Side-chain changes in a nanobody designed against the ribonuclease P protein

The target is the protein component of bacterial ribonuclease P, the enzyme that trims the 5′ leader from precursor tRNA. The site comprises several strands, the loops beside them and a helical surface rich in arginine.

Target sequence: HSRCFVVITRPGTGLIGFGTSKGIGTHVKRNRQRRRAQAALRQCSAPTNIDLIVMVKQNAINADLPTMVKELSFLLR

Starting nanobody (VHH) sequence: QVQLVESGGGLVQAEGSLRLSCLVSGDIDDYYSMGWYRQAPGKQREFVARIIDGRPTRYADSVRGRFTISKDNSKKTLYLQMGSLQPEDTAVYYCRLFDYDDYWGQGTQVTVSS

Structure prediction before any mutation:
């Protein structure tokens, strides 16, 4: 686990889903953080034989994109 | 409430083609990760193809080169172009939208006759 994310994995077919913490705020604010997390994950390698859920935590609001990429890359290694 | 409705199934001769569509309706803003699955009688549901924004498409080995997954987010629609159909492709085909909540359609029957 990390400051910005919780990553949940299980055997699967390579699908990626996102959730957001209610502490982030309104639906609009949560969608913004979802988009930022998606952009960060695009820069990471991901296994193809697992399904992945990325939970975006409130602390992600203040993180820059390079920090988010580092955290996700670490959690997925 | 989110609903996935498949269409385009039917009876087709071997070596024929079909195009499946899956329309997403309801209160959802993200079509990031979608896929097609199928279930033949007496078999477990199996993966067919998936599409994730910004990543290469992926196919089951059994359909690679014959099927093409695509989507149009502006039309809220996922597609599966199926070519060179064989009797073993006969199944109910399901659309899936994978997010934190996992959404499935009711399925559309594809039957390939010899």
């Amino acid at each position: 686990h990390s400051r910005c994310f919780v990553v949940i994995t299980r055997p699967g077919t390579g699908l990626i889903g996102f959730g957001t913490s209610k502490g982030i705020g309104t639906h609009v604010k949560r969608n913004r953080q979802r988009r930022r997390a998606q952009a960060a994950l695009r820069q990471c390698s991901a296994p193809t034989n697992i399904d992945l859920i990325v939970m975006v935590k409130q602390n992600a609001i203040n993180a820059d994109l390079p920090t988010m990429v580092k955290e996700l890359s670490f959690l997925l290694r | 409430q989110v609903q996935l409705v498949e269409s385009g199934g039917g009876l087709v001769q071997a070596e024929g083609s079909l195009r499946l569509s899956c329309l997403v309706s309801g209160d959802i803003d993200d079509y990031y990760s979608m896929g097609w699955y199928r279930q033949a009688p007496g078999k477990q549901r199996e993966f067919v193809a998936r599409i994730i924004d910004g990543r290469p498409t992926r196919y089951a080995d059994s359909v690679r080169g014959r099927f093409t997954i695509s989507k149009d987010n502006s039309k809220k629609t996922l597609y599966l172009q199926m070519g060179s159909l064989q009797p073993e492709d006969t199944a109910v085909y399901y659309c899936r939208l994978f997010d934190y909540d996992d959404y499935w359609g009711q399925g559309t029957q594809v039957t390939v006759s010899s």

Residues are numbered sequentially along each chain, not by an antibody scheme, and belong to the binder unless identified as the target's. In the starting design, CDR1 reaches from the helical surface to target I16, CDR2 meets the loops around target L15 and C44, and CDR3 lies along the strand carrying target F18. All structures and effects on binding described here are estimated by computation, and experiments would be needed to confirm them. Each step starts from, and is compared with, the best design so far.

The first step, G54->K in CDR2, is expected to make little difference to binding. The glycine only grazes target R42, whereas the lysine rests against it. This brings like charges together, which may cancel any benefit of the added contact. The starting design is retained.

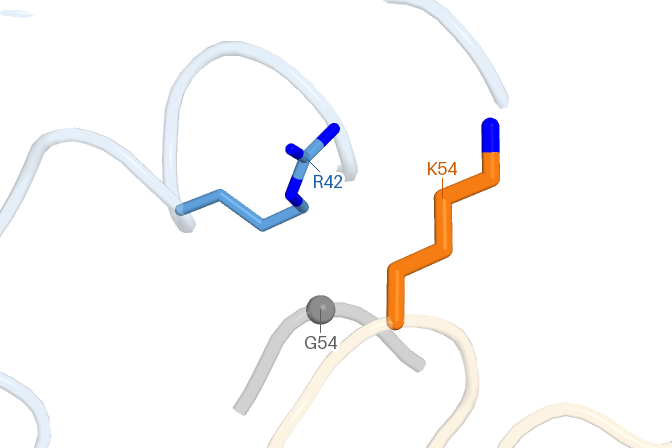
G54->K beside target R42, with the old residue in gray, the new side chain in orange and the target residue in blue. Here and below, any dashes link polar atoms that lie close in one sampled model; the text counts only contacts that most of the models share.

Y100->E, in CDR3, is expected to help. Like the tyrosine, the glutamate forms a backbone-to-backbone hydrogen bond with target F18 and lies against target G19 and M55. Nearby, D99 loses its hydrogen bond to the target F18 backbone. These contacts do not explain the gain, although an extra negative charge plausibly suits so basic a target. E100 is carried forward.

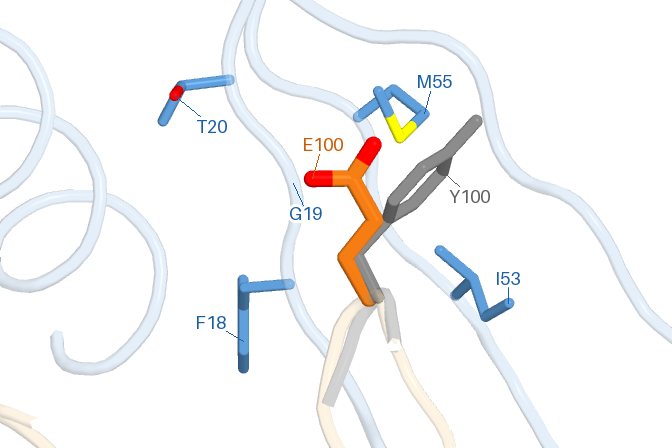
Y100->E with target F18, G19, T20, I53 and M55.

In CDR1, D29->Y is expected to help binding. The aspartate hydrogen-bonds to target H27 and N31 on the helical surface. The tyrosine instead lies across target H27, N31 and R34 and hydrogen-bonds to target R30, while D99 recovers its bond to target F18. The ring's broader coverage of the helix may outweigh the lost negative charge. Y29 joins E100 in the best design so far.

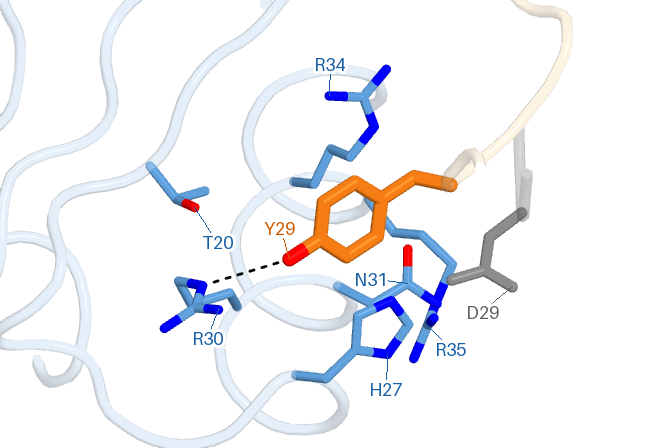
D29->Y with target H27, R30, N31, R34 and R35.

The next step combines Y32->F in CDR1 with F98->V in CDR3, and the pair is expected to hurt greatly. F32 keeps the tyrosine's contacts with target I16, F18 and Q38 and adds target L41. Where F98 spans target L15, I16, G17, D51 and I53, the valine reaches only target L15. Lost packing over the strands is a likely cause, but the changes are not tested separately, and the missing tyrosine hydroxyl could also matter. Neither is kept.

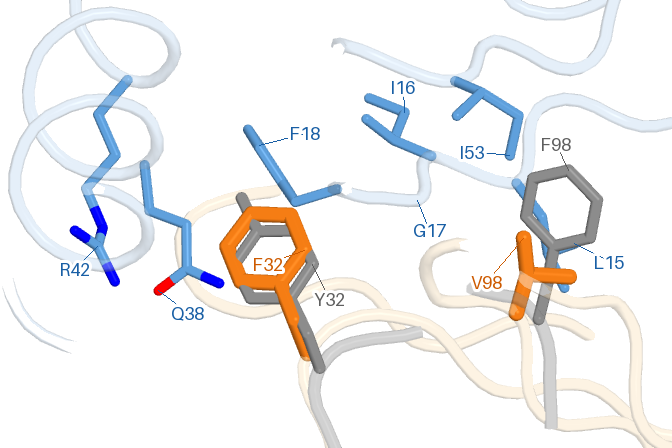
Y32->F and F98->V with target L15, I16, G17, F18, Q38 and I53.

I52->R, in CDR2, is expected to hurt severely. The isoleucine sits against target I16, and with arginine the nanobody has no reliably predicted placement, so new contacts cannot be assigned. A long, positively charged side chain is probably a poor fit for this hydrophobic spot. I52 stays.

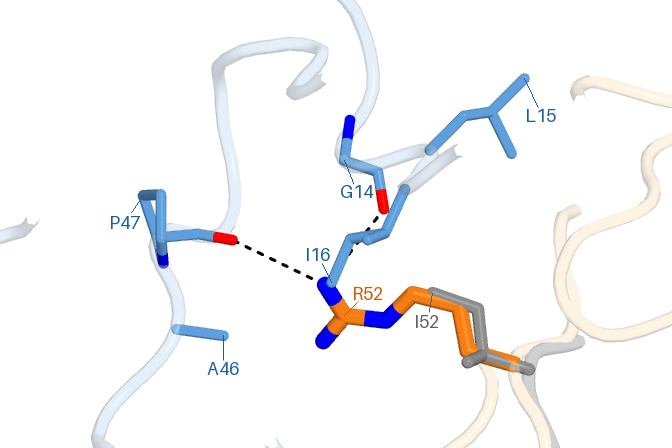
I52->R with target G14, L15, I16, A46 and P47.

The CDR1 change S33->P is expected to hurt badly. The serine touches target I16 and hydrogen-bonds to its backbone, while the proline variant's position on the target is uncertain. Proline has neither a hydroxyl nor a backbone NH and restricts the shape of a loop, any of which could disturb this contact. The serine is retained.

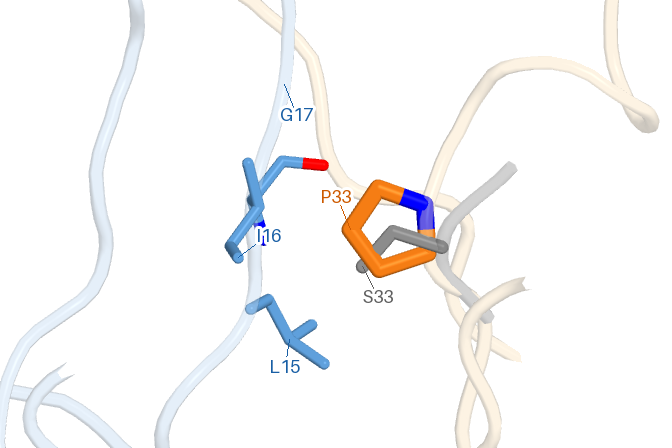
S33->P, with the variant laid onto the earlier design's pose, beside target L15, I16 and G17.

At the base of CDR3, R96->M is expected to hurt. In the best design so far, the arginine leans on target L15 and forms a salt bridge with target D51. Methionine preserves the first contact but cannot make the second, and several other contacts shift. The result suggests that a positive charge is useful here, even on a basic target, because it has an acidic partner. The change is dropped.

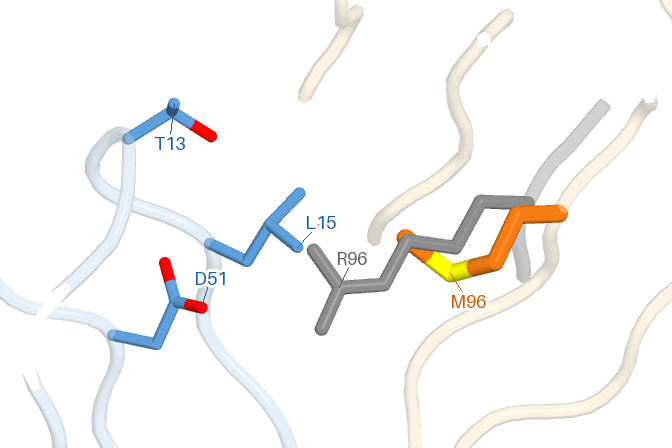
R96->M with target T13, L15 and D51.

D30->E lengthens a CDR1 side chain by one methylene group and is expected to hurt substantially. Both acids hydrogen-bond to target Q38, but the salt bridge moves from target R34 to target R35. Hydrogen bonds from R55 to target C44 and from D99 to target F18 also disappear. The extra length may nudge the interface out of register despite the conserved charge. D30 remains.

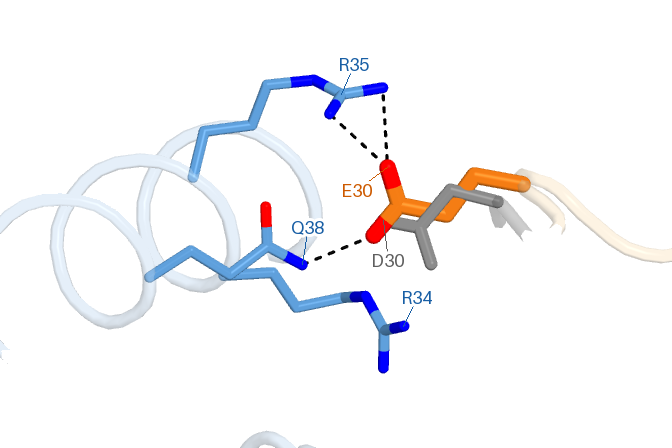
D30->E with target R34, R35 and Q38.

Made together in CDR3, R96->G and D99->E are expected to hurt greatly. Beforehand, R96 contacts target L15 and D51, while D99 forms a salt bridge with target R34 and a hydrogen bond to the target F18 backbone. The variant gives no dependable model of the complex. Glycine removes a side chain and may loosen the loop, and glutamate alters the acid's reach, but their effects cannot be separated. Both are discarded.

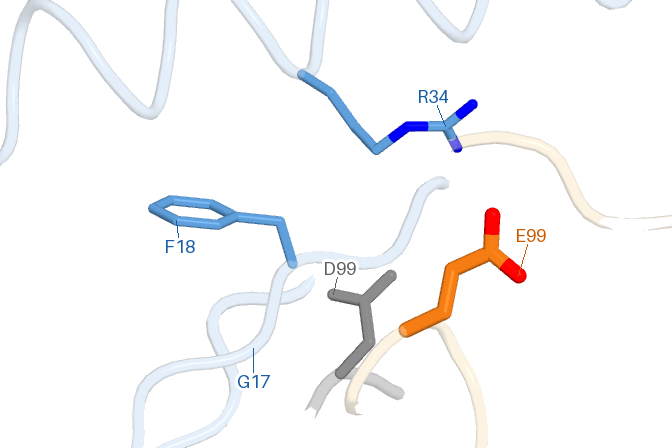
D99->E with target G17, F18 and R34.

Reversing a CDR2 charge with R55->D is expected to hurt by a wide margin. The arginine lies against target I16 and hydrogen-bonds to the backbone of target L41 and C44. The aspartate makes only glancing contact with target R42. It is short and cannot donate those bonds, which probably outweighs any general attraction to the basic surface. R55 is kept.

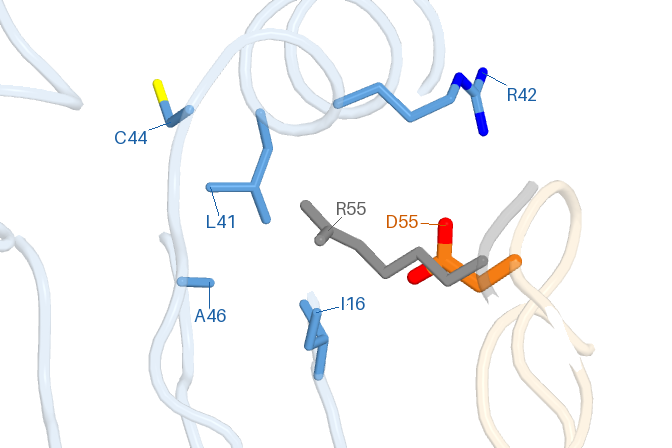
R55->D with target I16, L41, R42, C44 and A46.

Back in CDR3, R96->V is expected to hurt severely. The arginine engages target L15 and D51, whereas the valine variant cannot be placed with confidence. Like methionine, valine lacks the charge for a salt bridge. It is also shorter and branched near the backbone, so it may sacrifice the packing as well, consistent with the larger predicted penalty. The arginine stays.

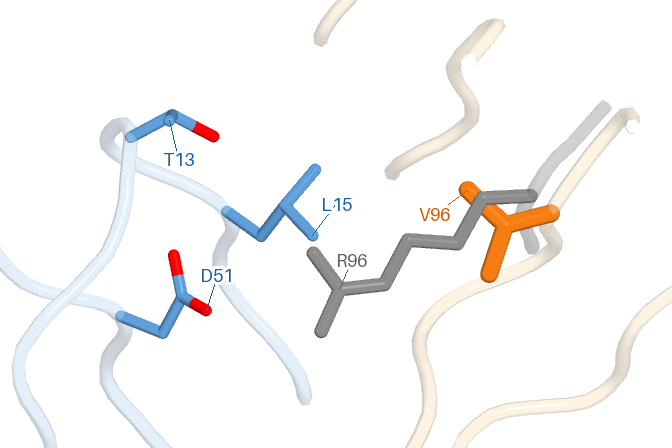
R96->V with target T13, L15 and D51.

R58->S in CDR2 and F98->L in CDR3, introduced in one step, are expected to help. R58 touches target T48 and hydrogen-bonds to its backbone, while the serine has no lasting contact. L98 keeps the phenylalanine's packing against target L15, I16, G17 and I53, giving up only target D51. R50 gains a hydrogen bond to the target T13 backbone and contact with target G14, although R55 no longer touches target I16 and D99 loses its bond to target F18. Leucine may fit the strands more closely, or serine may leave R50 room to settle, so neither can be credited alone. Both are carried forward.

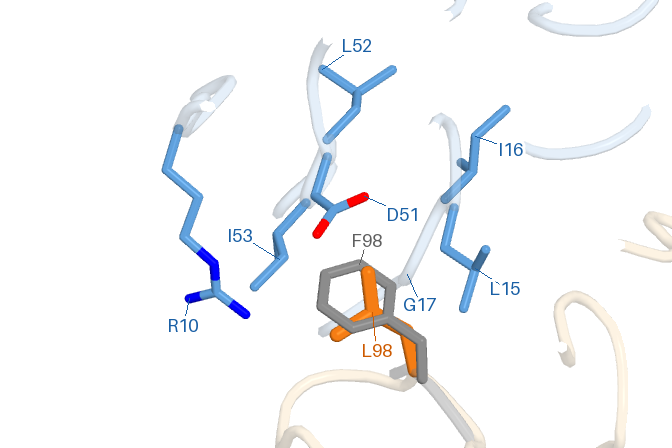
F98->L with target L15, I16, G17, D51 and I53.

In CDR1, Y32->L is expected to hurt markedly. Leucine still meets target F18 and Q38 but loses the tyrosine's contact with target I16, and the salt bridge between D30 and target R34 is also lost. A broad ring seems better able than a branched aliphatic group to span the space between strand and helix. The change is not adopted.

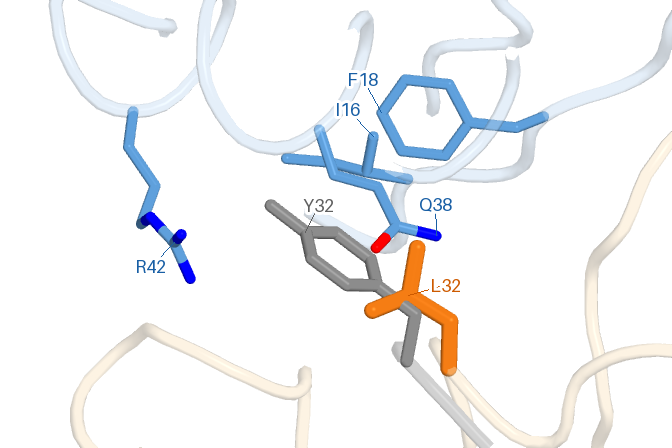
Y32->L with target I16, F18, Q38 and R42.

At the same position, Y32->D is expected to hurt greatly. The aspartate holds none of the ring's contacts with target I16, F18 and Q38. In addition, Y29 loses contact with target N31 and R34, and E100 loses its backbone bond to target F18. A small charged group probably leaves this largely hydrophobic patch unfilled and unsettles the loops on either side. Y32 is retained.

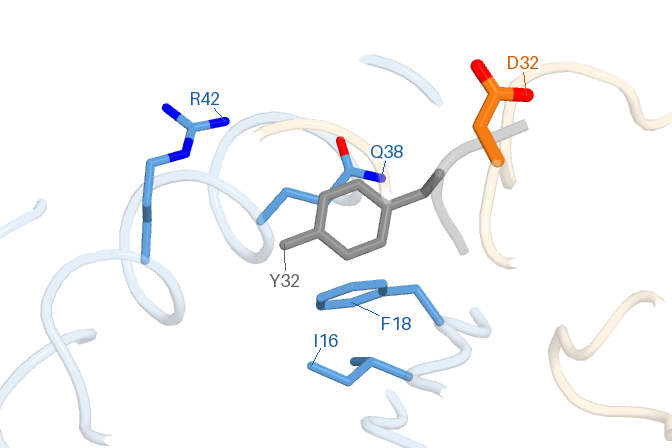
Y32->D with target I16, F18, Q38 and R42.

The CDR2 change R50->H is expected to hurt. Histidine preserves the hydrogen bond to the target T13 backbone and the packing against target G14 and L15, but lacks the arginine's contact with target T48. Framework Y37 also stops packing against target T13. The longer arginine may be favored because it spans both target loops, and it stays in the design.

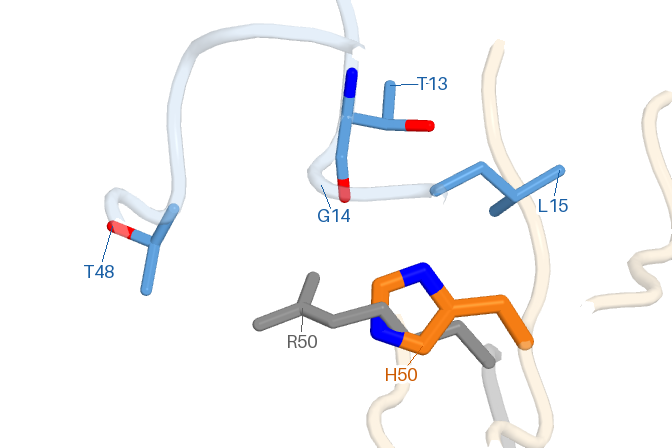
R50->H with target T13, G14, L15 and T48.

Removing a CDR1 hydroxyl with S33->A is expected to hurt substantially. Alanine still touches target I16 but loses the serine's hydrogen bond to its backbone. With no other contact altered, that bond is the likely reason, which also fits the proline result. S33 is kept.

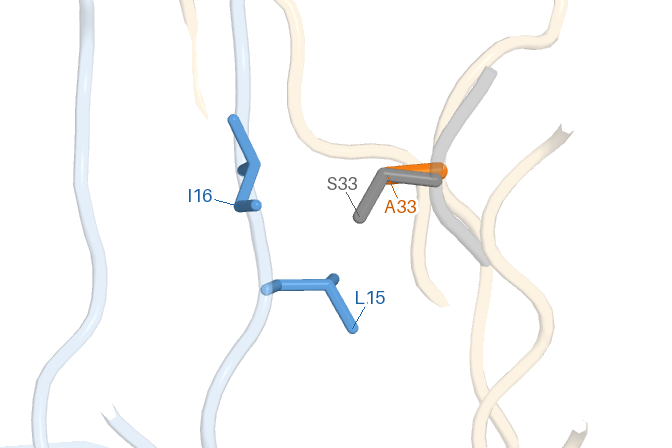
S33->A with target L15 and I16.

The best design overall carries D29->Y, R58->S, F98->L and Y100->E. It is predicted to bind far better than the starting nanobody, and its interface is modelled with confidence.

Final sequence: QVQLVESGGGLVQAEGSLRLSCLVSGDIYDYYSMGWYRQAPGKQREFVARIIDGRPTSYADSVRGRFTISKDNSKKTLYLQMGSLQPEDTAVYYCRLLDEDDYWGQGTQVTVSS

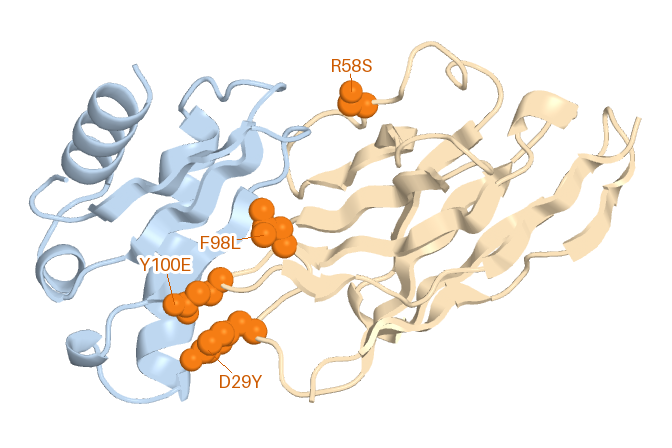
The whole final complex, with the target in pale blue, the binder in pale orange and the side chains that differ from the start as orange spheres.

Against this target, the predictions favor a binder that covers the hydrophobic surface around target L15, I16 and F18 and hydrogen-bonds to the exposed backbone nearby. That means tyrosine at position 32, the small hydroxyl of serine at 33, and a hydrophobic side chain at 98 that reaches target I53, as leucine does. Isoleucine at 52 adds to this packing, and glutamate is preferred to tyrosine at 100, where the backbone pairs with target F18. On the helical surface, the predictions favor tyrosine at 29 and aspartate at 30, with D30 and D99 both pairing with target R34.

Although the target is basic, arginine is favored where it has a specific partner: at 50 for the loops around target T13 and T48, at 55 for the backbone of target L41 and C44, and at 96 for target D51. The arginine at 58 is dispensable, at least alongside L98, and lysine at 54 offers no predicted gain. The predictions argue against replacing the arginines at 50, 55 and 96 with shorter side chains, placing arginine at 52, removing the ring at 32 or the hydroxyl at 33, and lengthening the acid at 30.